A phenylalanine sits partway along a helix of PqqD, a flat aromatic ring one turn from a glutamate and a glutamine. This protein, coenzyme PQQ synthesis protein D from Shimia, is our target, and the binder is a 112-residue nanobody. All structures and outcomes here are computed, with binding predicted from a modelled interface and never measured.

The target sequence: MKNVGYQNASLCWQAARECSVETNSKGAILTERACGTRHYLNATAAIVYLLCDKCHSTEDIAGFIAEQFSLENLPIDDVQGALDQLQAKGLIQRG

The starting nanobody: EVQLVESGGGLVQAGGSLRLSCVASGITSLSPAMAWYRQPPGNERDWVATIIKRYTMYADSVKGRFTVSRDNAKNTLYLQMNSLEPEDTATYYCWDLKYKIWGQGTLVTVSS

The two are predicted to dock like this:
């Protein structure tokens, strides 16, 4: 019955460029394969980026982050901010 | 129906090792985003490790001692636990982001 989240593919995000990813406890480093440009992501932005796989909405991503960091409230604003920054850098796009 | 079943828990002495398994059924392939959590007796559930595609992240308390991996052919997520300490005693759960489901848990007890 439920299932509405992933059937709303227009609300999903995906990577816009091919990047290699190096993760660590503080976040990730993305290196664009085409030009070698490096992007430094904090832990929240790294998780947001990695979940931009055509299958997760902003709400799905926020839920995962809330669970991972034991947050009392869904960090929708923080996740949207990270998505906005990643999109502005051309690293993600809407599906 | 999608189900997750953890196994591999048990009693082990400090310094020992265990490998936990989380077998997924009712799907053709594992979700790319899964995680391990643990609930120590009388305490809240704590995050342990996350795997997204091939990328892994660990809580500071287990980094260097625990390794998460998966075998897509067997629809199984693993947690290899080395150098176990009494504070690792907990019920361990796997969690799948796509289906938003938990397994039933497997108890790990580490004696000093």

Residues are numbered sequentially along each chain, without an antibody numbering scheme. Each mutant is compared with the parent, meaning the best design so far. The first parent has no reliably modelled position on the target.

What happens with T50Y, which puts a large aromatic ring in the binder's CDR2?

Result: Predicted affinity decreases. Neither the threonine nor the tyrosine version settles into a dependable pose, so contacts cannot explain the drop. We keep T50.

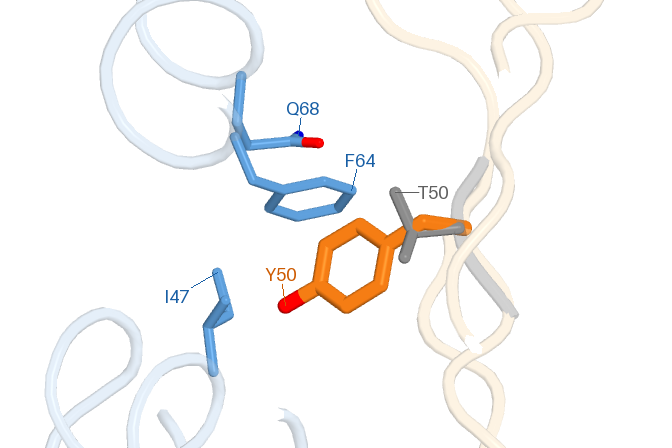
T50Y beside target I47, F64 and Q68, with the old side chain in gray, the new one in orange and target residues in blue. Each close-up shows one of several predicted models, with close polar atoms joined by dashes; the text goes by what most predictions agree on, which may be fewer bonds.

Further along CDR2, what does T56S do by removing a methyl group and keeping the hydroxyl?

Result: Computed binding stays about level. The mutant shows a backbone hydrogen bond between S56 and target T23, but a backbone bond needs no particular side chain, so it says little for serine itself. The parent stands.

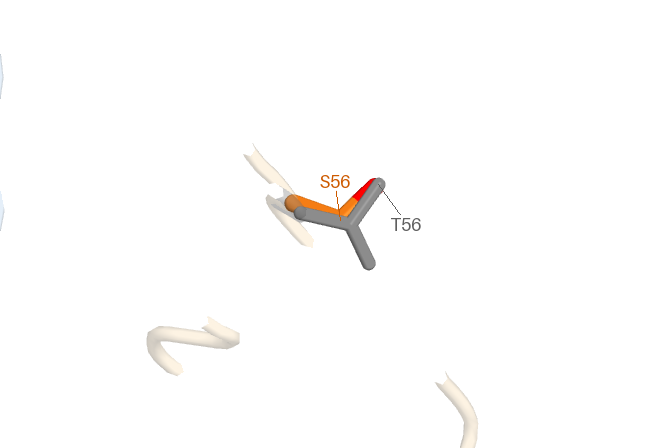
T56S, with no target residue near enough to draw.

And T56N, which offers an amide at the same position?

Result: The mutant performs much like the parent in silico, and its placement is just as uncertain. These small polar side chains seem interchangeable at this stage, and T56 stays.

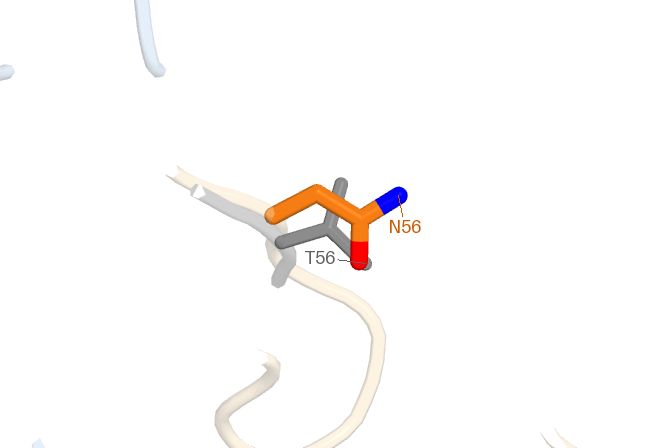
T56N, with no target residue within drawing range.

How does M57F fare, trading a flexible CDR2 side chain for a rigid ring?

Result: Predicted affinity is essentially unchanged. Both residues are hydrophobic, and neither yields a pose firm enough to read contacts from. The replacement is dropped.

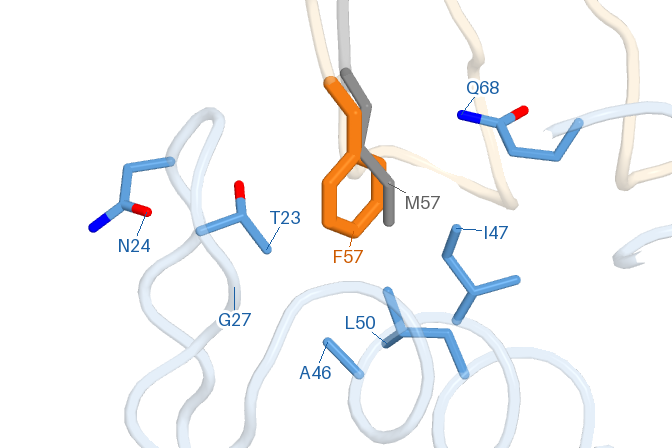
M57F among target T23, N24, A46, I47, L50 and their neighbours.

Back at binder position 50, what about T50I, which keeps threonine's branched shape but loses its hydroxyl?

Result: The mutant is expected to bind about as well as the parent. I50 now rests against target F64 and Q68, and an aliphatic group is a reasonable partner for a phenyl ring. That contact brings no clear gain, however, and T50 remains.

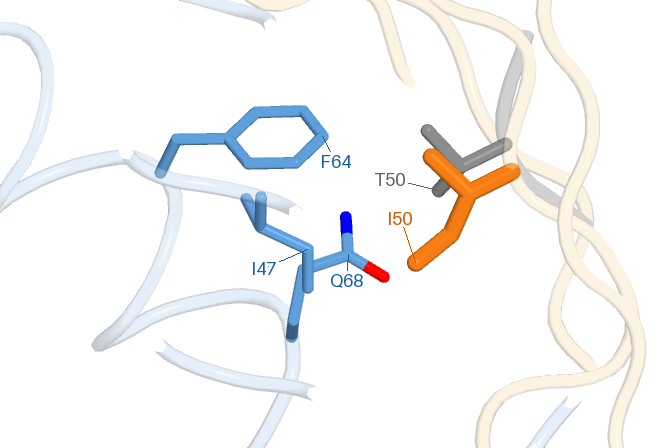
T50I with target I47, F64 and Q68.

Turning to CDR3, what follows when L97D exchanges a hydrophobic side chain for an acid?

Result: Computed binding goes up. Where the parent had no settled pose, D97 hydrogen bonds to target H56 and lies against F64. A carboxylate can accept a hydrogen bond from histidine, which leucine's side chain cannot, and this directional contact may help fix the loop in place. The mutant becomes the parent.

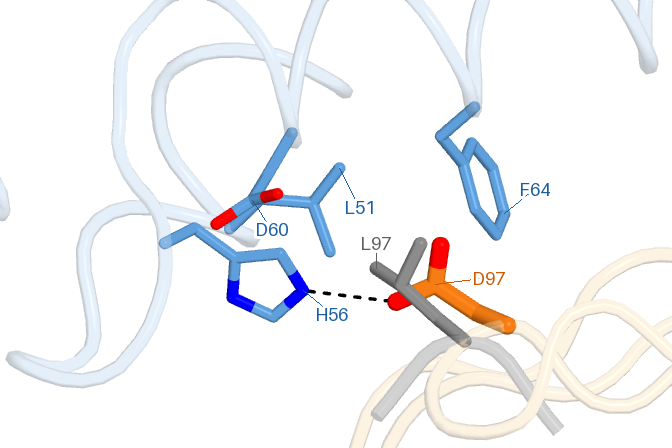
L97D with target L51, H56, D60 and F64.

Next door, does K98R matter, keeping the positive charge but spreading it over a guanidinium group?

Result: There is no real shift in predicted affinity. Neither lysine nor arginine holds a lasting contact with the target here, so we keep K98.

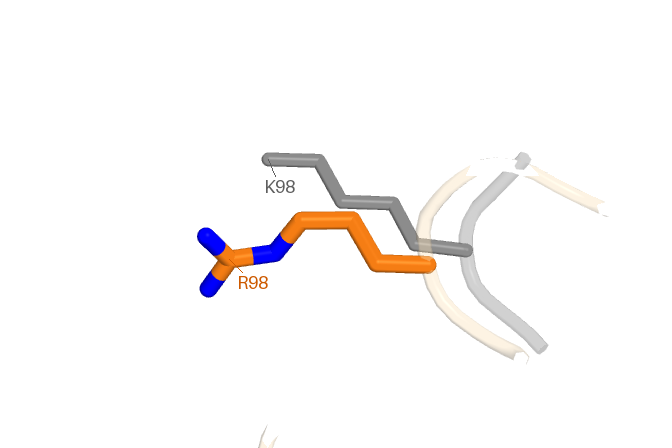
K98R, with no target residue close enough to show.

What does M57I do, placing a shorter, branched hydrophobe in CDR2?

Result: This mutant outperforms the parent in silico. M57 touched only target I47, whereas I57 also reaches A43 and A46. A compact, less flexible side chain plausibly suits this patch of small aliphatic groups.

The wider interface adjusts too. Binder R45 gains a backbone hydrogen bond to target S70 and binder K63 meets target S25, while binder T50 loses a hydrogen bond to target Q68. The benefit may therefore not be purely local. I57 is carried forward.

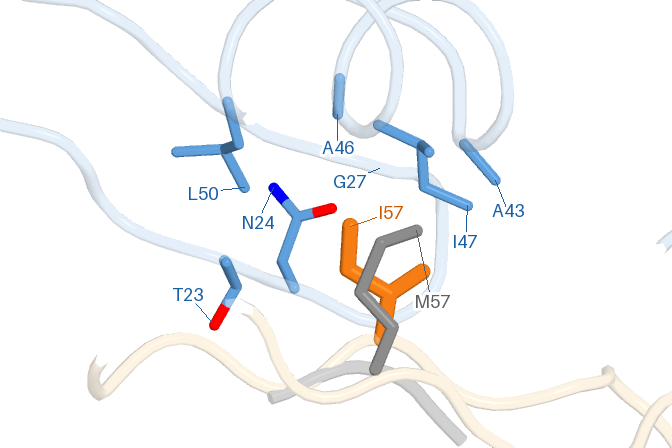
M57I among target A43, A46, I47 and nearby residues.

With I57 in place, what does K98R do now?

Result: Computed binding again holds steady. Neither side chain engages the target consistently, and the parent is retained.

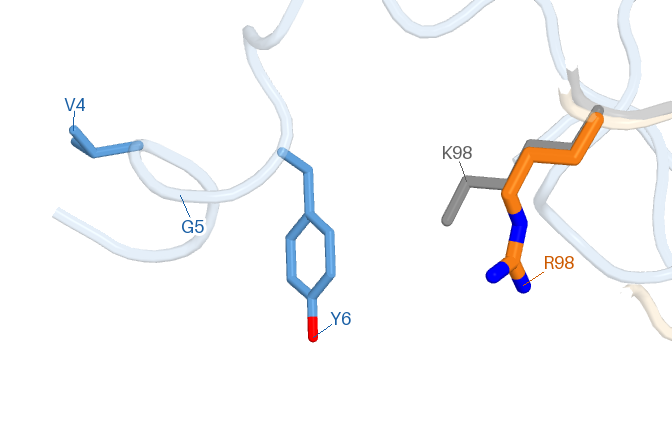
K98R near target V4, G5 and Y6.

What of T50L, a hydrophobe that branches farther from the CDR2 backbone?

Result: Predicted affinity decreases sharply. L50 keeps threonine's contacts with target I47 and F64 and adds Q68. In the framework, binder Y37 gains hydrogen bonds to target Q68 and the E67 backbone, and binder W47 meets target F69.

Binder I57, though, loses target A43 and A46. That rearrangement may be costly in this parent, but the contacts do not fully explain so large a fall. T50 stays.

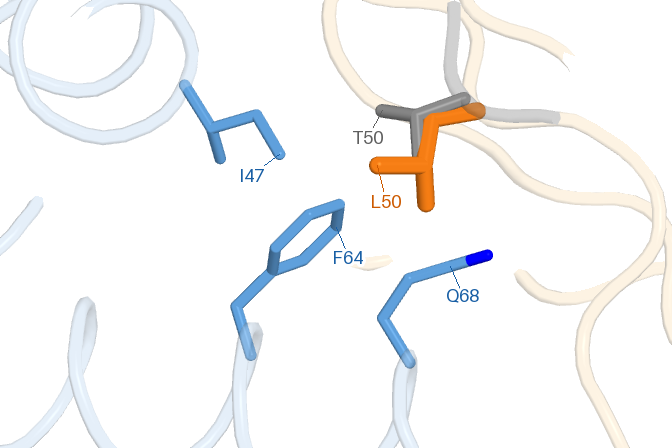
T50L beside target I47, F64 and Q68.

How does Y55M fare, replacing a CDR2 ring with a flexible thioether?

Result: The mutant is expected to be a much weaker binder. Y55 lies across target V21, T23 and L50, a largely nonpolar surface suited to a broad ring. With methionine, the binder can no longer be placed with confidence. We keep Y55.

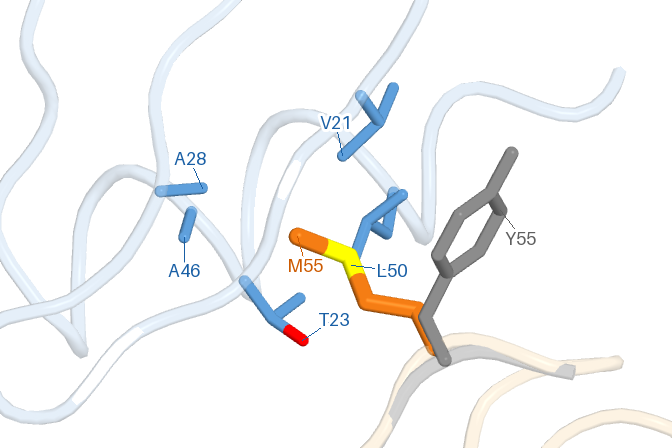
Y55M laid onto the earlier design's pose, with target V21, T23, A28, A46 and L50.

And Y55N, which puts a small polar amide there?

Result: Predicted affinity barely moves. N55 still touches target V21 and L50, though it gives up T23. A ring is thus not essential, and hydrophobicity alone is not enough. Perhaps the position prefers a flat group with a polar end, which tyrosine and asparagine share. The parent is unchanged.

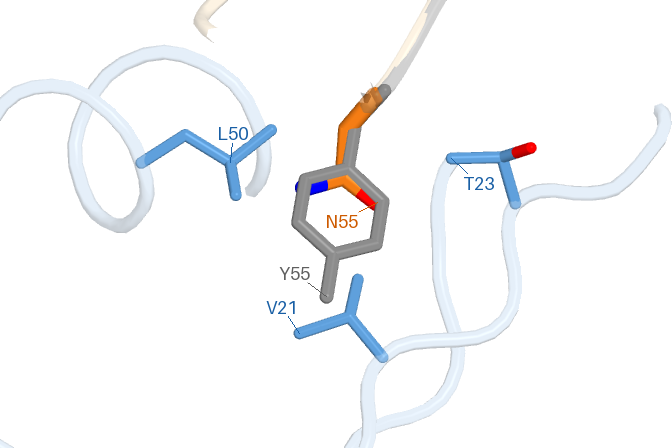
Y55N with target V21, T23 and L50.

What happens when K98G removes a CDR3 side chain altogether?

Result: Computed binding goes down steeply. Neither K98 nor G98 has a steady target contact, yet binder W95 loses its contact with target E67. Glycine may loosen a loop that lysine and arginine both keep in shape. K98 is retained.

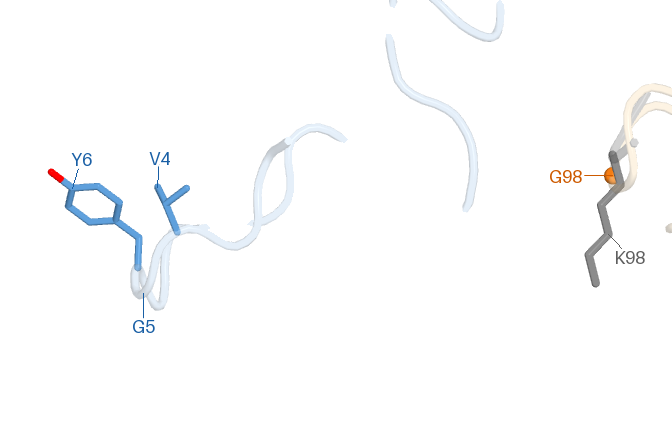
K98G near target V4, G5 and Y6.

Further along CDR3, what does the lysine-to-arginine replacement K100R do?

Result: It is expected to enhance affinity. K100 had no stable partner, while R100 hydrogen bonds to the backbone of target D60. Arginine's longer reach and additional donor groups probably make that bond accessible. This mutant is the new parent.

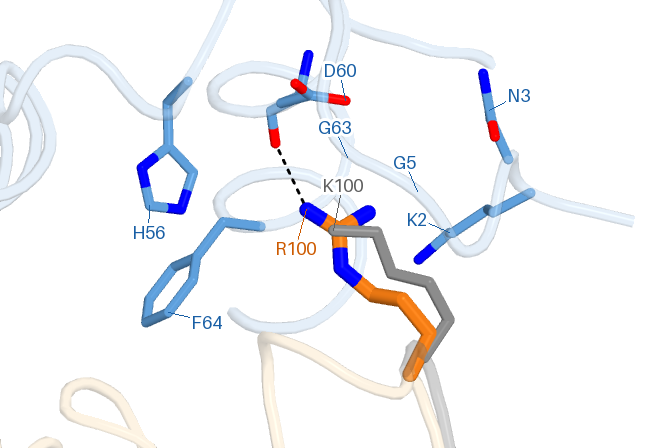
K100R with target H56, D60, G63, F64 and residues near the N-terminus.

What if I52F and Y55I in CDR2 arrive together with D97H and K98V in CDR3?

Result: The mutant underperforms in silico by a wide margin, and it docks differently. I52 sat against target I47, L50 and L51; F52 leaves L51 and spreads onto T23, G27, A28 and A46. Position 55 moves from target V21, T23 and L50 to I47 and Q68.

H97 gives up the H56 hydrogen bond and F64 contact, landing on target V21 and L50. V98 only grazes target S20 and V21, whereas K98 in this parent rests on Y6. Both loops have changed partners, and no single replacement can be blamed. None is kept.

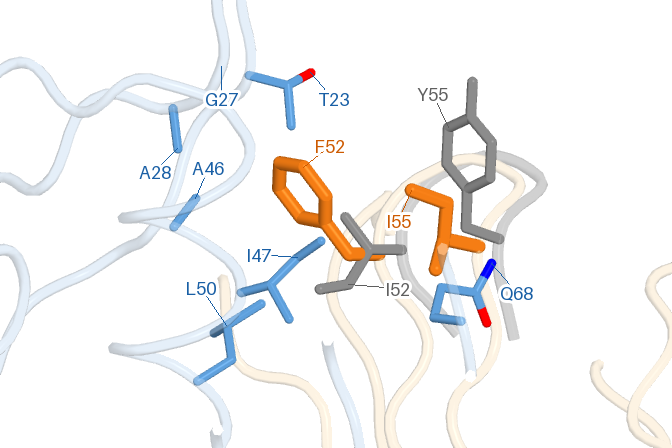
I52F and Y55I, with the old binder laid onto the new pose, near target T23, A46, I47, L50 and Q68.

What about combining T50L, K53N and T56Y in CDR2 with K98R in CDR3?

Result: Predicted affinity increases. L50 contacts target F64, as T50 did. K53 had no steady partner, but N53 touches and hydrogen bonds to target D53, its amide well suited to donate to an acid. Y56 holds no lasting contact and loses threonine's backbone bond to target T23. R98 keeps target Y6, adds a backbone hydrogen bond to it and reaches G5.

Elsewhere, binder P32 gains target Y6, binder A33 gains target F64, and binder Y37 bonds to the target's E67 backbone. Binder I57 leaves target A43, A46 and I47. On their own in earlier parents, T50L lowered computed binding sharply and K98R was neutral, so context seems to matter and the credit belongs to the set. All four are kept.

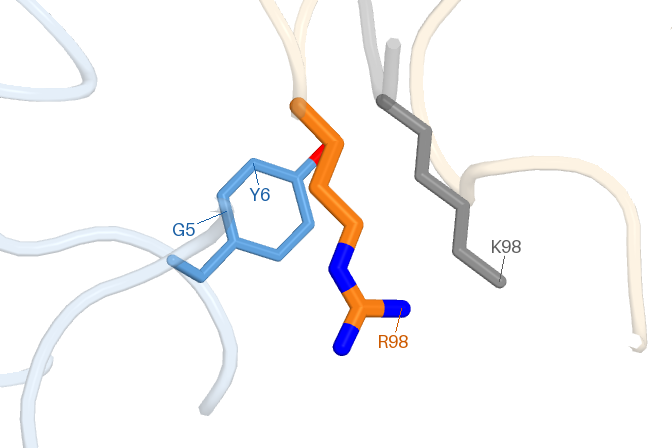
K98R with target G5 and Y6.

This mutant is the best design overall, with a confidently modelled interface and far higher predicted affinity than the start. It carries T50L, K53N, T56Y, M57I, L97D, K98R and K100R.

Its sequence: EVQLVESGGGLVQAGGSLRLSCVASGITSLSPAMAWYRQPPGNERDWVALIINRYYIYADSVKGRFTVSRDNAKNTLYLQMNSLEPEDTATYYCWDDRYRIWGQGTLVTVSS

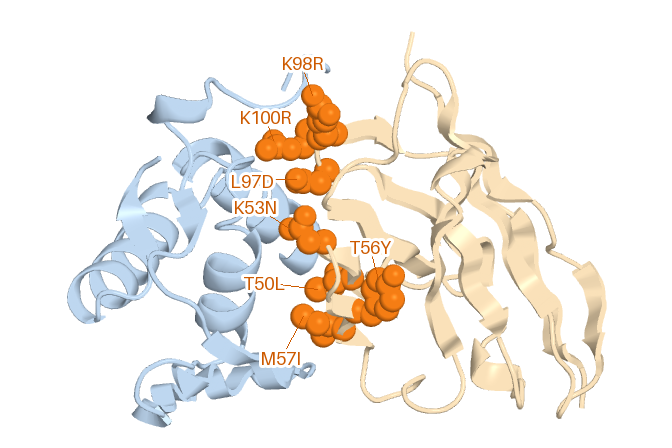
The final complex, with the target pale blue, the binder pale orange and side chains that differ from the start as orange spheres.

So what does this target want? The predictions favor nonpolar cover for target F64, supplied by binder A33, L50, I52 and W95, with I52 also meeting target I47, L50 and L51. They favor tyrosine, or possibly asparagine, at binder 55 against target V21 and L50, and a compact branched residue at 57, which ends up beside target T23, N24 and S25.

Around that core, they favor polar partners. An acid at binder 97 bonds to target H56 and Y6, and an amide at 53 meets target D53. In the framework, binder Y37 bonds to target E67 and Q68, and binder D60 forms a salt bridge with target K26. A long basic side chain suits position 98, beside target G5 and Y6. Arginine is favored at 100, although its bond to target D60 is not seen in the final model.

The predictions argue against glycine at 98, methionine at 55, tyrosine at 50, leucine at 50 as a lone replacement, and changing 52, 55, 97 and 98 together as tried here. They also caution against assuming that added contacts mean higher predicted affinity.